# Reading a Designed Interface on a Viral Endonuclease Domain, Edit by Edit

The target is a PD(D/E)XK endonuclease domain-containing protein from Vipunavirus, and the binder is a 69-residue minibinder.

Target sequence: MDSTFQGYIGEMKAKAYFAALGYYVFSDDSGNSPVDFLVMKDGIVKKVQVKSTRGRNKADTGWEVQLKSVRTNKTANKVKHFDNTAQDFLFVYFPEIDKYKLLISSEITQKAAMLVKDIELR

Starting binder sequence: MEGYEEVRVTVEQFAELLRPIGMRPFNPLPPDPDATVTVWLDDDGRLVAVRDDDGEPRFLRRLPRRLRR

In silico complex, binder last:
């Protein structure tokens, strides 16, 4: 399965998740910001970022979630570390097991990668 | 917030404010007149920020440096 297609599936699952909880969901249909969308409930707007991962940690006890990004336009590769204030939620999709985990962004302290253990996903 | 107009809008009005930045409703929900959000608009009436949980402005997108206030 193409990794781009896996990312799209994760995005659709995240939007459906919030819609099922009664949120108004607003998404970018122009391709300008495809991984971020807005949810609104009780007069509060929150920003959701979606990530997908197939990567296992070395101990094979969980999934490695890449938080940093690499930009290749204009200049050489640049690494942008995770800004835990840039969004309210991080929705992580695990395509190999068709599961997800919703994370509160402000509680994430890692800048490059984090581990989601298998026991957290049962 | 200096330089921006603070307005309380309905969900329908909020959806219209999102269109210029390329965002649209993903799901329909029944109308709810109590479903409102406080926003800040620039001089052109464009959406700049929304009220967060703490009642403070939260910018929805990064603006070019010369356009920030």
């Amino acid at each position: 399965m193409d990794s781009t297609f896996q990312g799209y599936i994760g995005e659709m699952k995240a939007k459906a998740y919030f819609a099922a909880l009664g949120y108004y969901v607003f998404s970018d249909d122009s391709g300008n910001s495809p991984v971020d969308f807005l949810v609104m409930k009780d007069g509060i707007v929150k920003k959701v970022q979606v990530k997908s991962t197939r990567g296992r940690n070395k101990a094979d006890t969980g999934w490695e979630v890449q938080l940093k990004s690499v930009r290749t336009n204009k200049t050489a590769n640049k690494v942008k570390h995770f800004d835990n204030t840039a969004q309210d939620f991080l929705f992580v999709y695990f395509p190999e097991i068709d599961k997800y985990k919703l994370l509160i962004s402000s509680e994430i302290t890692q800048k490059a990668a984090m581990l989601v253990k298998d026991i957290e996903l049962r | 917030m200096e330089g921006y107009e603070e307005v309380r809008v309905t969900v329908e009005q909020f959806a219209e404010l999102l269109r210029p930045i390329g965002m649209r409703p993903f799901n329909p929900l029944p109308p709810d007149p109590d479903a409102t959000v406080t926003v800040w608009l620039d001089d052109d009436g464009r959406l700049v920020a929304v009220r967060d949980d703490d009642g403070e402005p939260r910018f929805l997108r990064r603006l070019p440096r010369r356009l920030r206030r």

All structures and outcomes here are computed predictions; nothing was measured.

The site is built from neighbouring strands of the target. Y24, V25, F26 and S27 lie on one, F37, L38 and M40 on another, and I44 to K47 on a third, with M12, K15 and A19 on a helix beside them. It is greasy in the middle and charged at the rim, where D29, K46 and D88 sit.

In the starting model, the binder's first helix sets V11, F14 and L18 against the greasy centre. Its M23 and R24 follow on a strand, where R24 pairs with the target's S27 through backbone and with D29 through charge. A loop from P25 to P30 runs along Y24 and V25, and the later strands bring D53 to K46 and R58 to D88.

Each variant is compared with the template, the best design so far. The template changes only when a variant is predicted to beat it.

## N27R/L29I

Is N27R/L29I, a double replacement in the binder's long loop, deleterious to binding of the target?

Yes, it is predicted to be deleterious, and the template stays. In the template, N27 touches the target's A19 and V25 and its side chain hydrogen-bonds to the backbone of Y23 and V25. R27 finds no steady partner. I29 keeps L29's contact with Y24 and adds F26. The loss of the asparagine's hydrogen bonds probably matters more than the isoleucine, though the two were not separated.

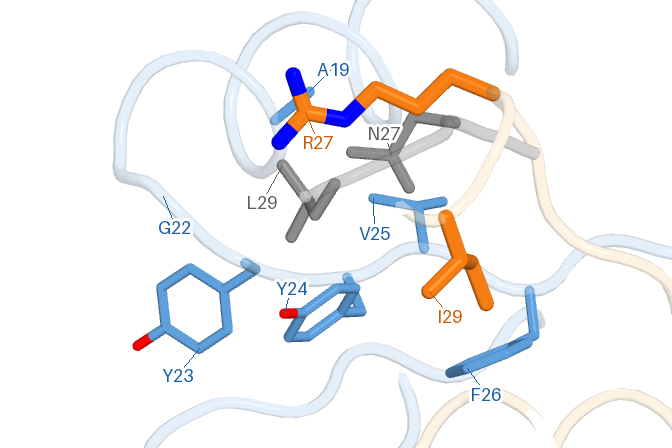
The replacements N27R and L29I, with the old side chains gray, the new ones orange and target residues including Y23, Y24, V25 and F26 blue. In every panel, a dashed line is a polar contact in that particular model; the description keeps to bonds found in a majority of the models.

## M23F/A35I

Would swapping the template for the M23F/A35I variant, changed on a strand and in a distant loop, improve our hit against the target?

No, it's a lateral change by prediction, so neither replacement is carried forward. M23 already lies against the target's S27, F37 and L38. F23 keeps these and adds F26, D28 and S33. At position 35, alanine hardly reaches Y24, while isoleucine rests on M40. The added contacts bring no predicted gain, and the model doesn't show why.

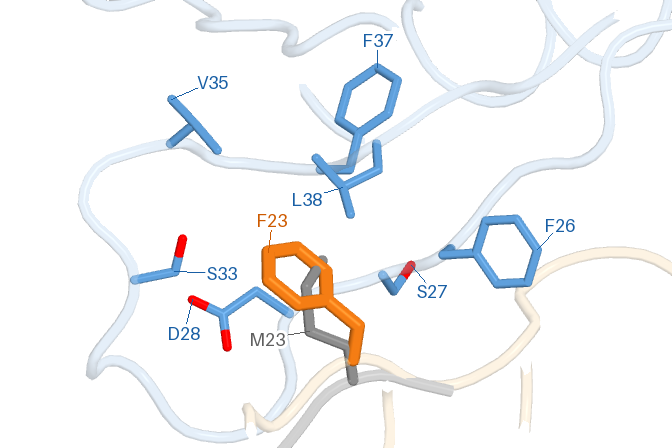
The replacement M23F beside the target's F26, S27, D28, F37 and L38.

## L18S/M23H

Is it correct to say that the L18S/M23H variant, altered at the end of the helix and on the next strand, outperforms the template in binding the target?

Incorrect; it is predicted to underperform by a wide margin, and the template is kept. L18 covers the target's F26 and L38, and M23 covers S27, F37 and L38. The variant has no reliable modelled pose, so its new contacts can't be read. A likely reason is that two polar side chains suit this greasy patch poorly, but their shares are unknown.

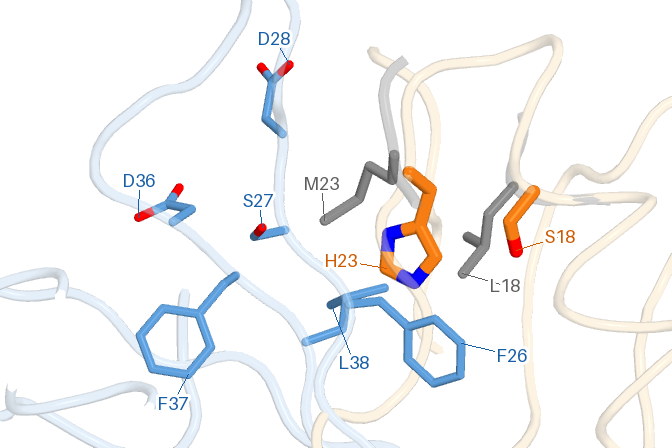
The replacements L18S and M23H, laid onto the earlier design's pose, near the target's F26, S27, F37 and L38.

## A35I/R58N

Does A35I/R58N, which pairs a loop replacement with one on the last strand, improve binding, or is it a liability?

It improves predicted binding, and both replacements join the template. I35 now rests on the target's M40, which A35 didn't reach. R58 formed a salt bridge with D88; N58 hydrogen-bonds to both D88 and K47. Asparagine, being uncharged and polar, can plausibly serve both of these oppositely charged neighbours, but the gain belongs to the pair.

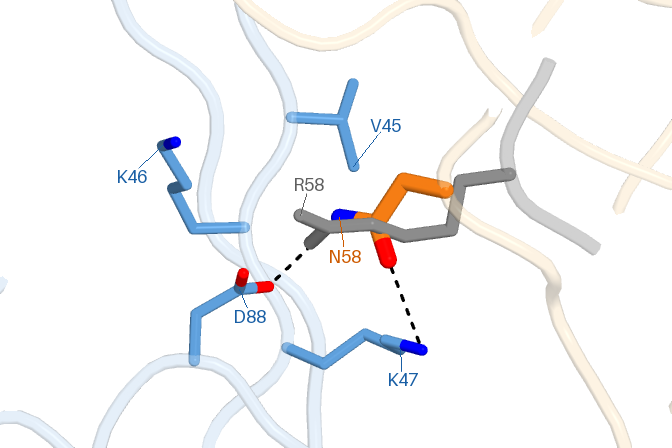
The replacement R58N near the target's K46, K47 and D88.

## I35T/F59Y

Should I prioritize I35T/F59Y, in the loop just altered and on the last strand, when choosing which binders to make?

No particular reason; predicted binding is unchanged, and the template keeps I35 and F59. T35 gives up the contact with the target's M40 and only grazes D42 and G43. Y59 keeps the hydrogen bond from its backbone to K47, as expected when only the side chain changes. The contact between I35 and M40 may therefore be worth little, unless F59Y offsets its loss.

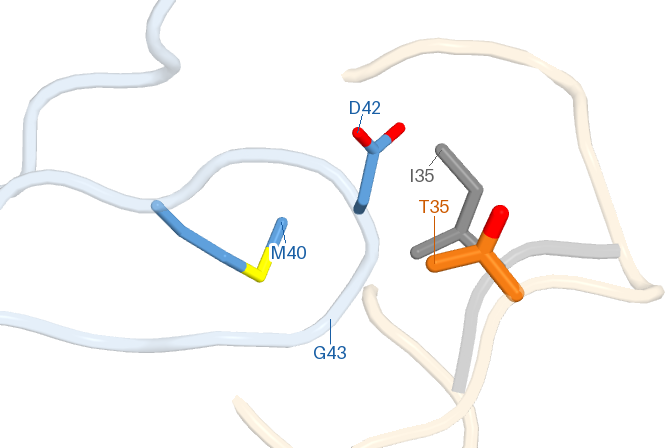
The replacement I35T near the target's M40, D42 and G43.

## F14I/R62M

Is F14I/R62M, with one replacement mid-helix and one near the binder's tail, deleterious to binding of the target?

Yes, strongly deleterious by prediction, and the template stands. F14 lies on the target's F26 and V45; I14 loses both and touches M40 instead. R62 sat near K80, a like charge, and M62 merely skims P34. The smaller, non-aromatic side chain probably fills the greasy centre less well, though R62M came along with it.

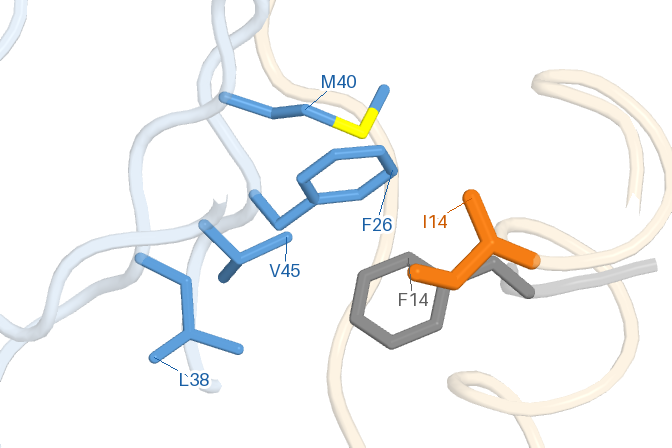
The replacement F14I near the target's F26, L38, M40 and V45.

## G22N/D52W

Would swapping the template for the G22N/D52W variant, changed in the turn after the helix and on a later strand, improve our hit against the target?

No, a large predicted setback, so the template is retained. G22 pairs with the target's D29 backbone to backbone, and N22 loses that pairing. D52 forms a salt bridge with K46 but also sits near D88, a like charge. W52 only brushes I44, V45, K46 and D88. Either loss could contribute, and nothing here tells them apart.

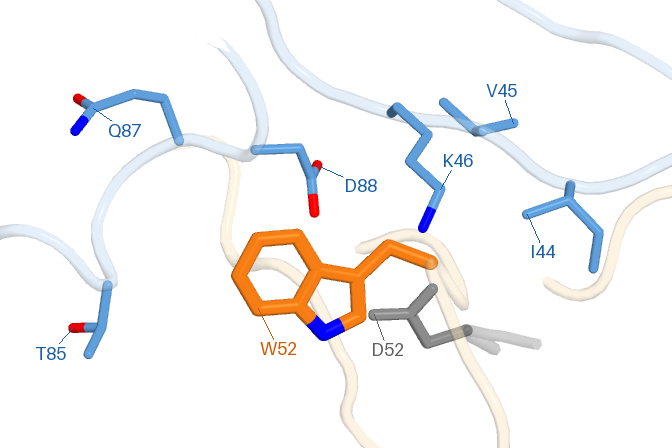
The replacement D52W near the target's I44, V45, K46 and D88.

## T36I/D53E

Is it correct to say that the T36I/D53E variant, altered on one strand and in a loop near K46, outperforms the template in binding the target?

Correct; it is predicted to outperform the reference, and both replacements are carried forward. The contacts hardly explain it. I36 grazes the target's G43 just as T36 did, and E53 keeps D53's salt bridge with K46 and its contact with I44. D52 even loses its own salt bridge with K46, so that link seems dispensable in this setting.

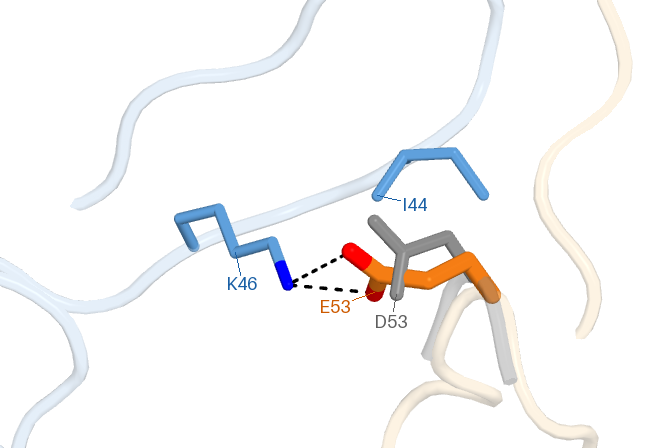
The replacement D53E near the target's I44 and K46.

## M23F/P30L

Does M23F/P30L, on the binder's early strand and in its long loop, improve binding, or is it a liability?

Neither; it's neutral by prediction, and the template stays. F23 keeps M23's contacts with the target's F26, S27, D28, F37 and L38 and adds S33. L30 touches Y24 more weakly than P30 did, while V11 picks up Y24. That exchange may balance out.

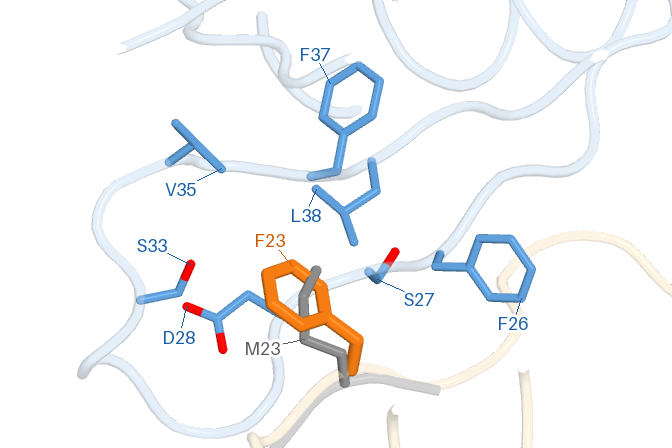
The replacement M23F near the target's F26, S27, S33, F37 and L38.

## M23F/P25V

Should I prioritize M23F/P25V, two replacements on the same short strand, when choosing which binders to make?

No particular reason; predicted binding is unchanged, and neither is adopted. F23 again adds only S33. V25 of the binder keeps P25's contact with the target's F26, a reasonable result for one small greasy side chain replacing another.

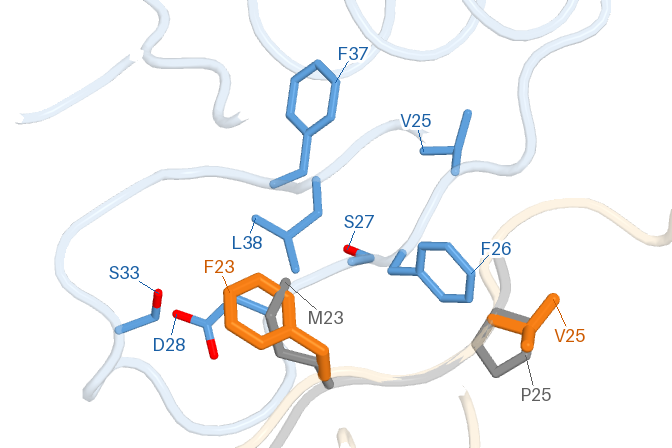
The replacements M23F and P25V near the target's V25, F26, S27, F37 and L38.

## M23F/F26A

Is M23F/F26A, which trims a large aromatic in the binder's loop, deleterious to binding of the target?

No, it is predicted to be neutral, and the template is unchanged. The binder's F26 reaches the target's M12, K15, V25 and S27. A26 keeps only V25, along with the backbone pairing to that residue. The pairing doesn't depend on the side chain, which may be why so much can be trimmed, although F23 could be compensating.

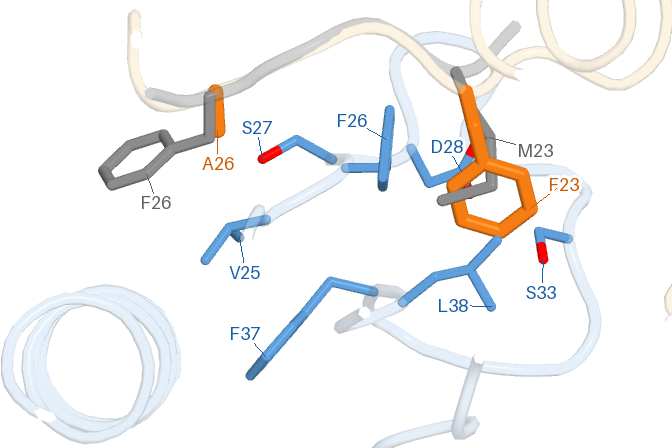
The replacements M23F and F26A near the target's V25, F26, S27, F37 and L38.

## V11L/M23F

Would swapping the template for the V11L/M23F variant, changed early in the helix and on the following strand, improve our hit against the target?

No, it's a lateral change by prediction, so V11 and M23 remain. V11 rests on the target's M40, whereas L11 rests on Y24. Both partners are largely greasy, so either contact plausibly serves. F23 gains S33, as before.

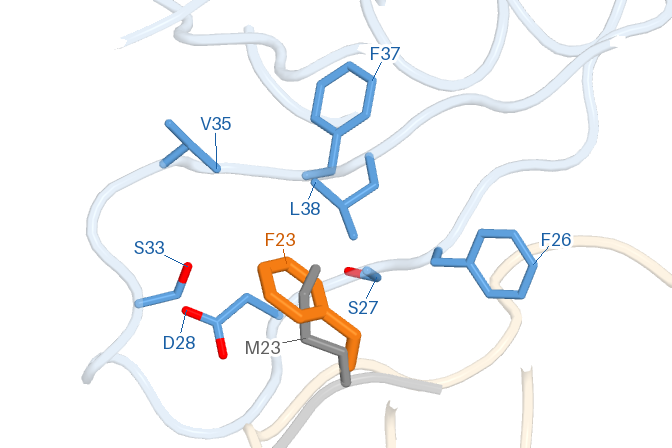
The replacement M23F, from the variant that also carries V11L, near the target's F26, S27, S33, F37 and L38.

## F14S/F26Y

Is it correct to say that the F14S/F26Y variant, altered in the helix and in the long loop, outperforms the template in binding the target?

Incorrect; it is predicted to underperform badly, and the template holds. S14 abandons the target's F26 and V45 and scarcely touches M40. Y26 keeps K15, V25, S27 and the backbone pairing, losing only M12. The small polar serine is the likelier culprit, since Y26 changes so little, but the pair was tried together.

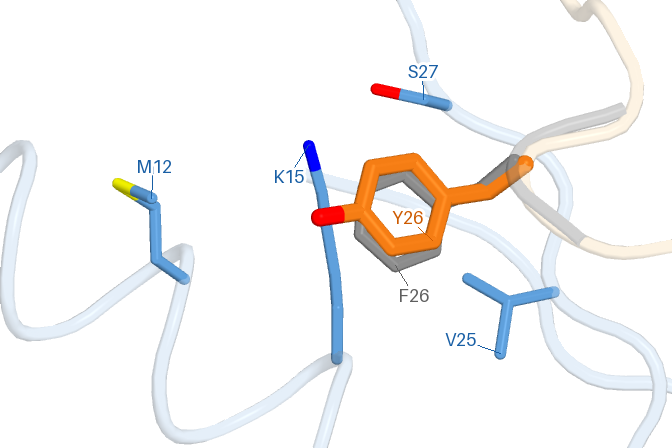
The replacement F26Y near the target's M12, K15, V25 and S27.

## F14E/R51E

Does F14E/R51E, placing an acid in the helix and another on a later strand, improve binding, or is it a liability?

It's a serious liability by prediction, and the template stays. F14 covers the target's F26 and V45, while R51 hardly meets I44. The variant yields no trustworthy pose, so its contacts are unknown. A charge facing that greasy centre is a probable reason, with R51E's share unresolved.

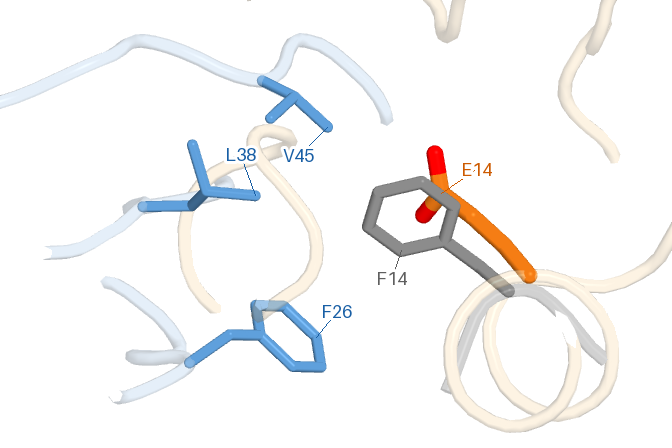
The replacement F14E, laid onto the earlier design's pose, near the target's F26, L38 and V45.

## L18D/P28I

Should I prioritize L18D/P28I, at the end of the helix and in the long loop, when choosing which binders to make?

No, deprioritize it; predicted binding falls sharply, and the template is kept. L18 lies on the target's F26 and L38, but D18 has no steady partner. I28 gains a contact with Y24, which P28 barely met. An acid is probably ill suited to the greasy spot L18 fills, and the new contact doesn't rescue the variant.

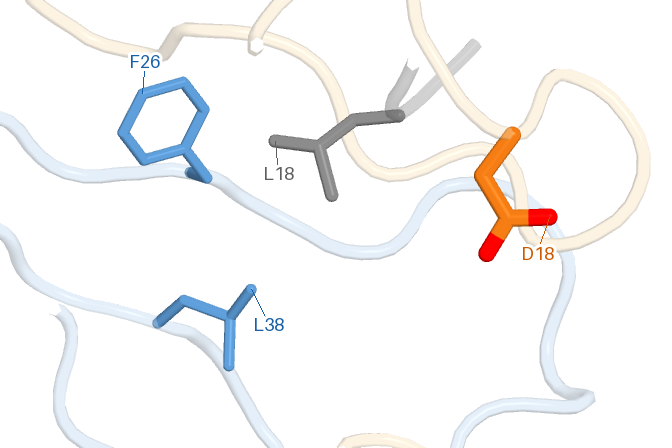
The replacement L18D near the target's F26 and L38.

## I21Y/L60Q

Is I21Y/L60Q, in the turn after the helix and in the loop after the last strand, deleterious to binding of the target?

Yes, it is predicted to be deleterious, and the template stands. L60 touches the target's L38 and K47; Q60 holds neither steadily. Y21 only grazes D28 and S30, little more than I21 did. Swapping a greasy side chain for a polar one beside L38 may be the cost, though I21Y isn't excluded.

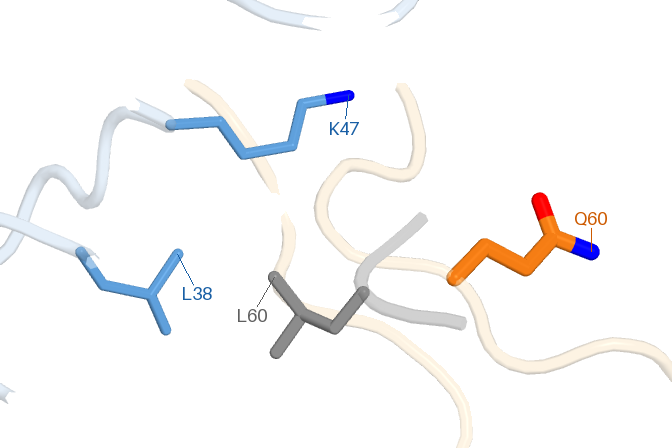
The replacement L60Q near the target's L38 and K47.

## V37T/E53P

Would swapping the template for the V37T/E53P variant, changed on a strand and in the loop near K46, improve our hit against the target?

No, a large predicted setback, so V37 and E53 stay. T37 keeps V37's contact with the target's G43, adds M40 and hydrogen-bonds to G43's backbone. P53 still touches I44 but loses the salt bridge with K46. Proline has no charge to offer that lysine, the likeliest reason on view, but V37T was present too.

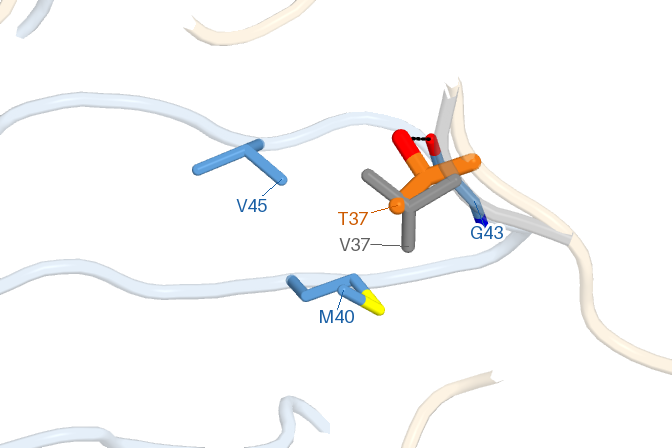
The replacement V37T near the target's M40, G43 and V45.

## V11L/V37M

Is it correct to say that the V11L/V37M variant, altered in the helix and on a middle strand, outperforms the template in binding the target?

Incorrect; it is predicted to underperform, and the template is unchanged. L11 stays on the target's M40 and M37 stays on G43, so the contacts don't explain the drop. V11L was neutral alongside M23F, which shifts some suspicion to V37M without proving it.

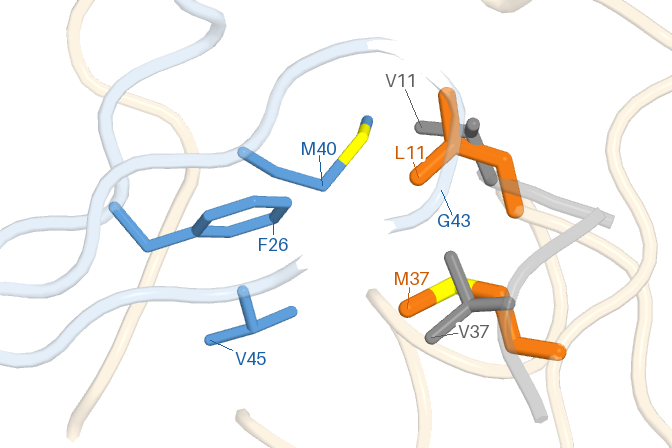
The replacements V11L and V37M near the target's F26, M40, G43 and V45.

## The Final Design

The overall best is the starting design with A35I, R58N, T36I and D53E, and it is predicted to bind better than the start.

Final binder sequence: MEGYEEVRVTVEQFAELLRPIGMRPFNPLPPDPDIIVTVWLDDDGRLVAVRDEDGEPNFLRRLPRRLRR

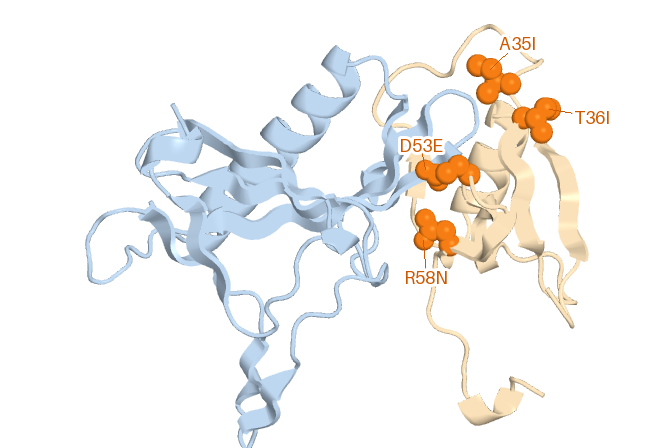
The whole final complex, with the target pale blue, the binder pale orange and the side chains that differ from the start shown as orange spheres.

## What This Target Wants from a Binder

The predictions favor a greasy helix face against the target's F26, L38 and V45. Position 14 wants phenylalanine: isoleucine, serine and glutamate all come with large predicted losses, each alongside a second replacement. Position 18 wants a greasy side chain such as leucine, since serine and aspartate fare as badly, also in pairs. Position 23 accepts methionine or phenylalanine about equally; histidine was tried only together with L18S, so its own effect is unknown.

The long loop is more forgiving in places. Valine at 25, leucine at 30 and even alanine at 26 are predicted to be neutral, each beside M23F. Asparagine at 27 looks worth keeping for its hydrogen bonds to the target's backbone, and so does glycine at 22 for its backbone pairing with D29, though both were tested only in pairs.

Near the charged rim, an acid at 53 suits the target's K46, and asparagine at 58 suits K47 and D88. Leucine at 60 and valine at 37 look like safe choices, with weaker evidence. Isoleucine at 35 belongs to an improved pair, yet threonine there proves neutral beside F59Y, so its own value is unclear.

Above all, avoid polar or charged side chains where the helix meets the greasy centre, and don't count contacts alone: several variants gain them without any predicted benefit.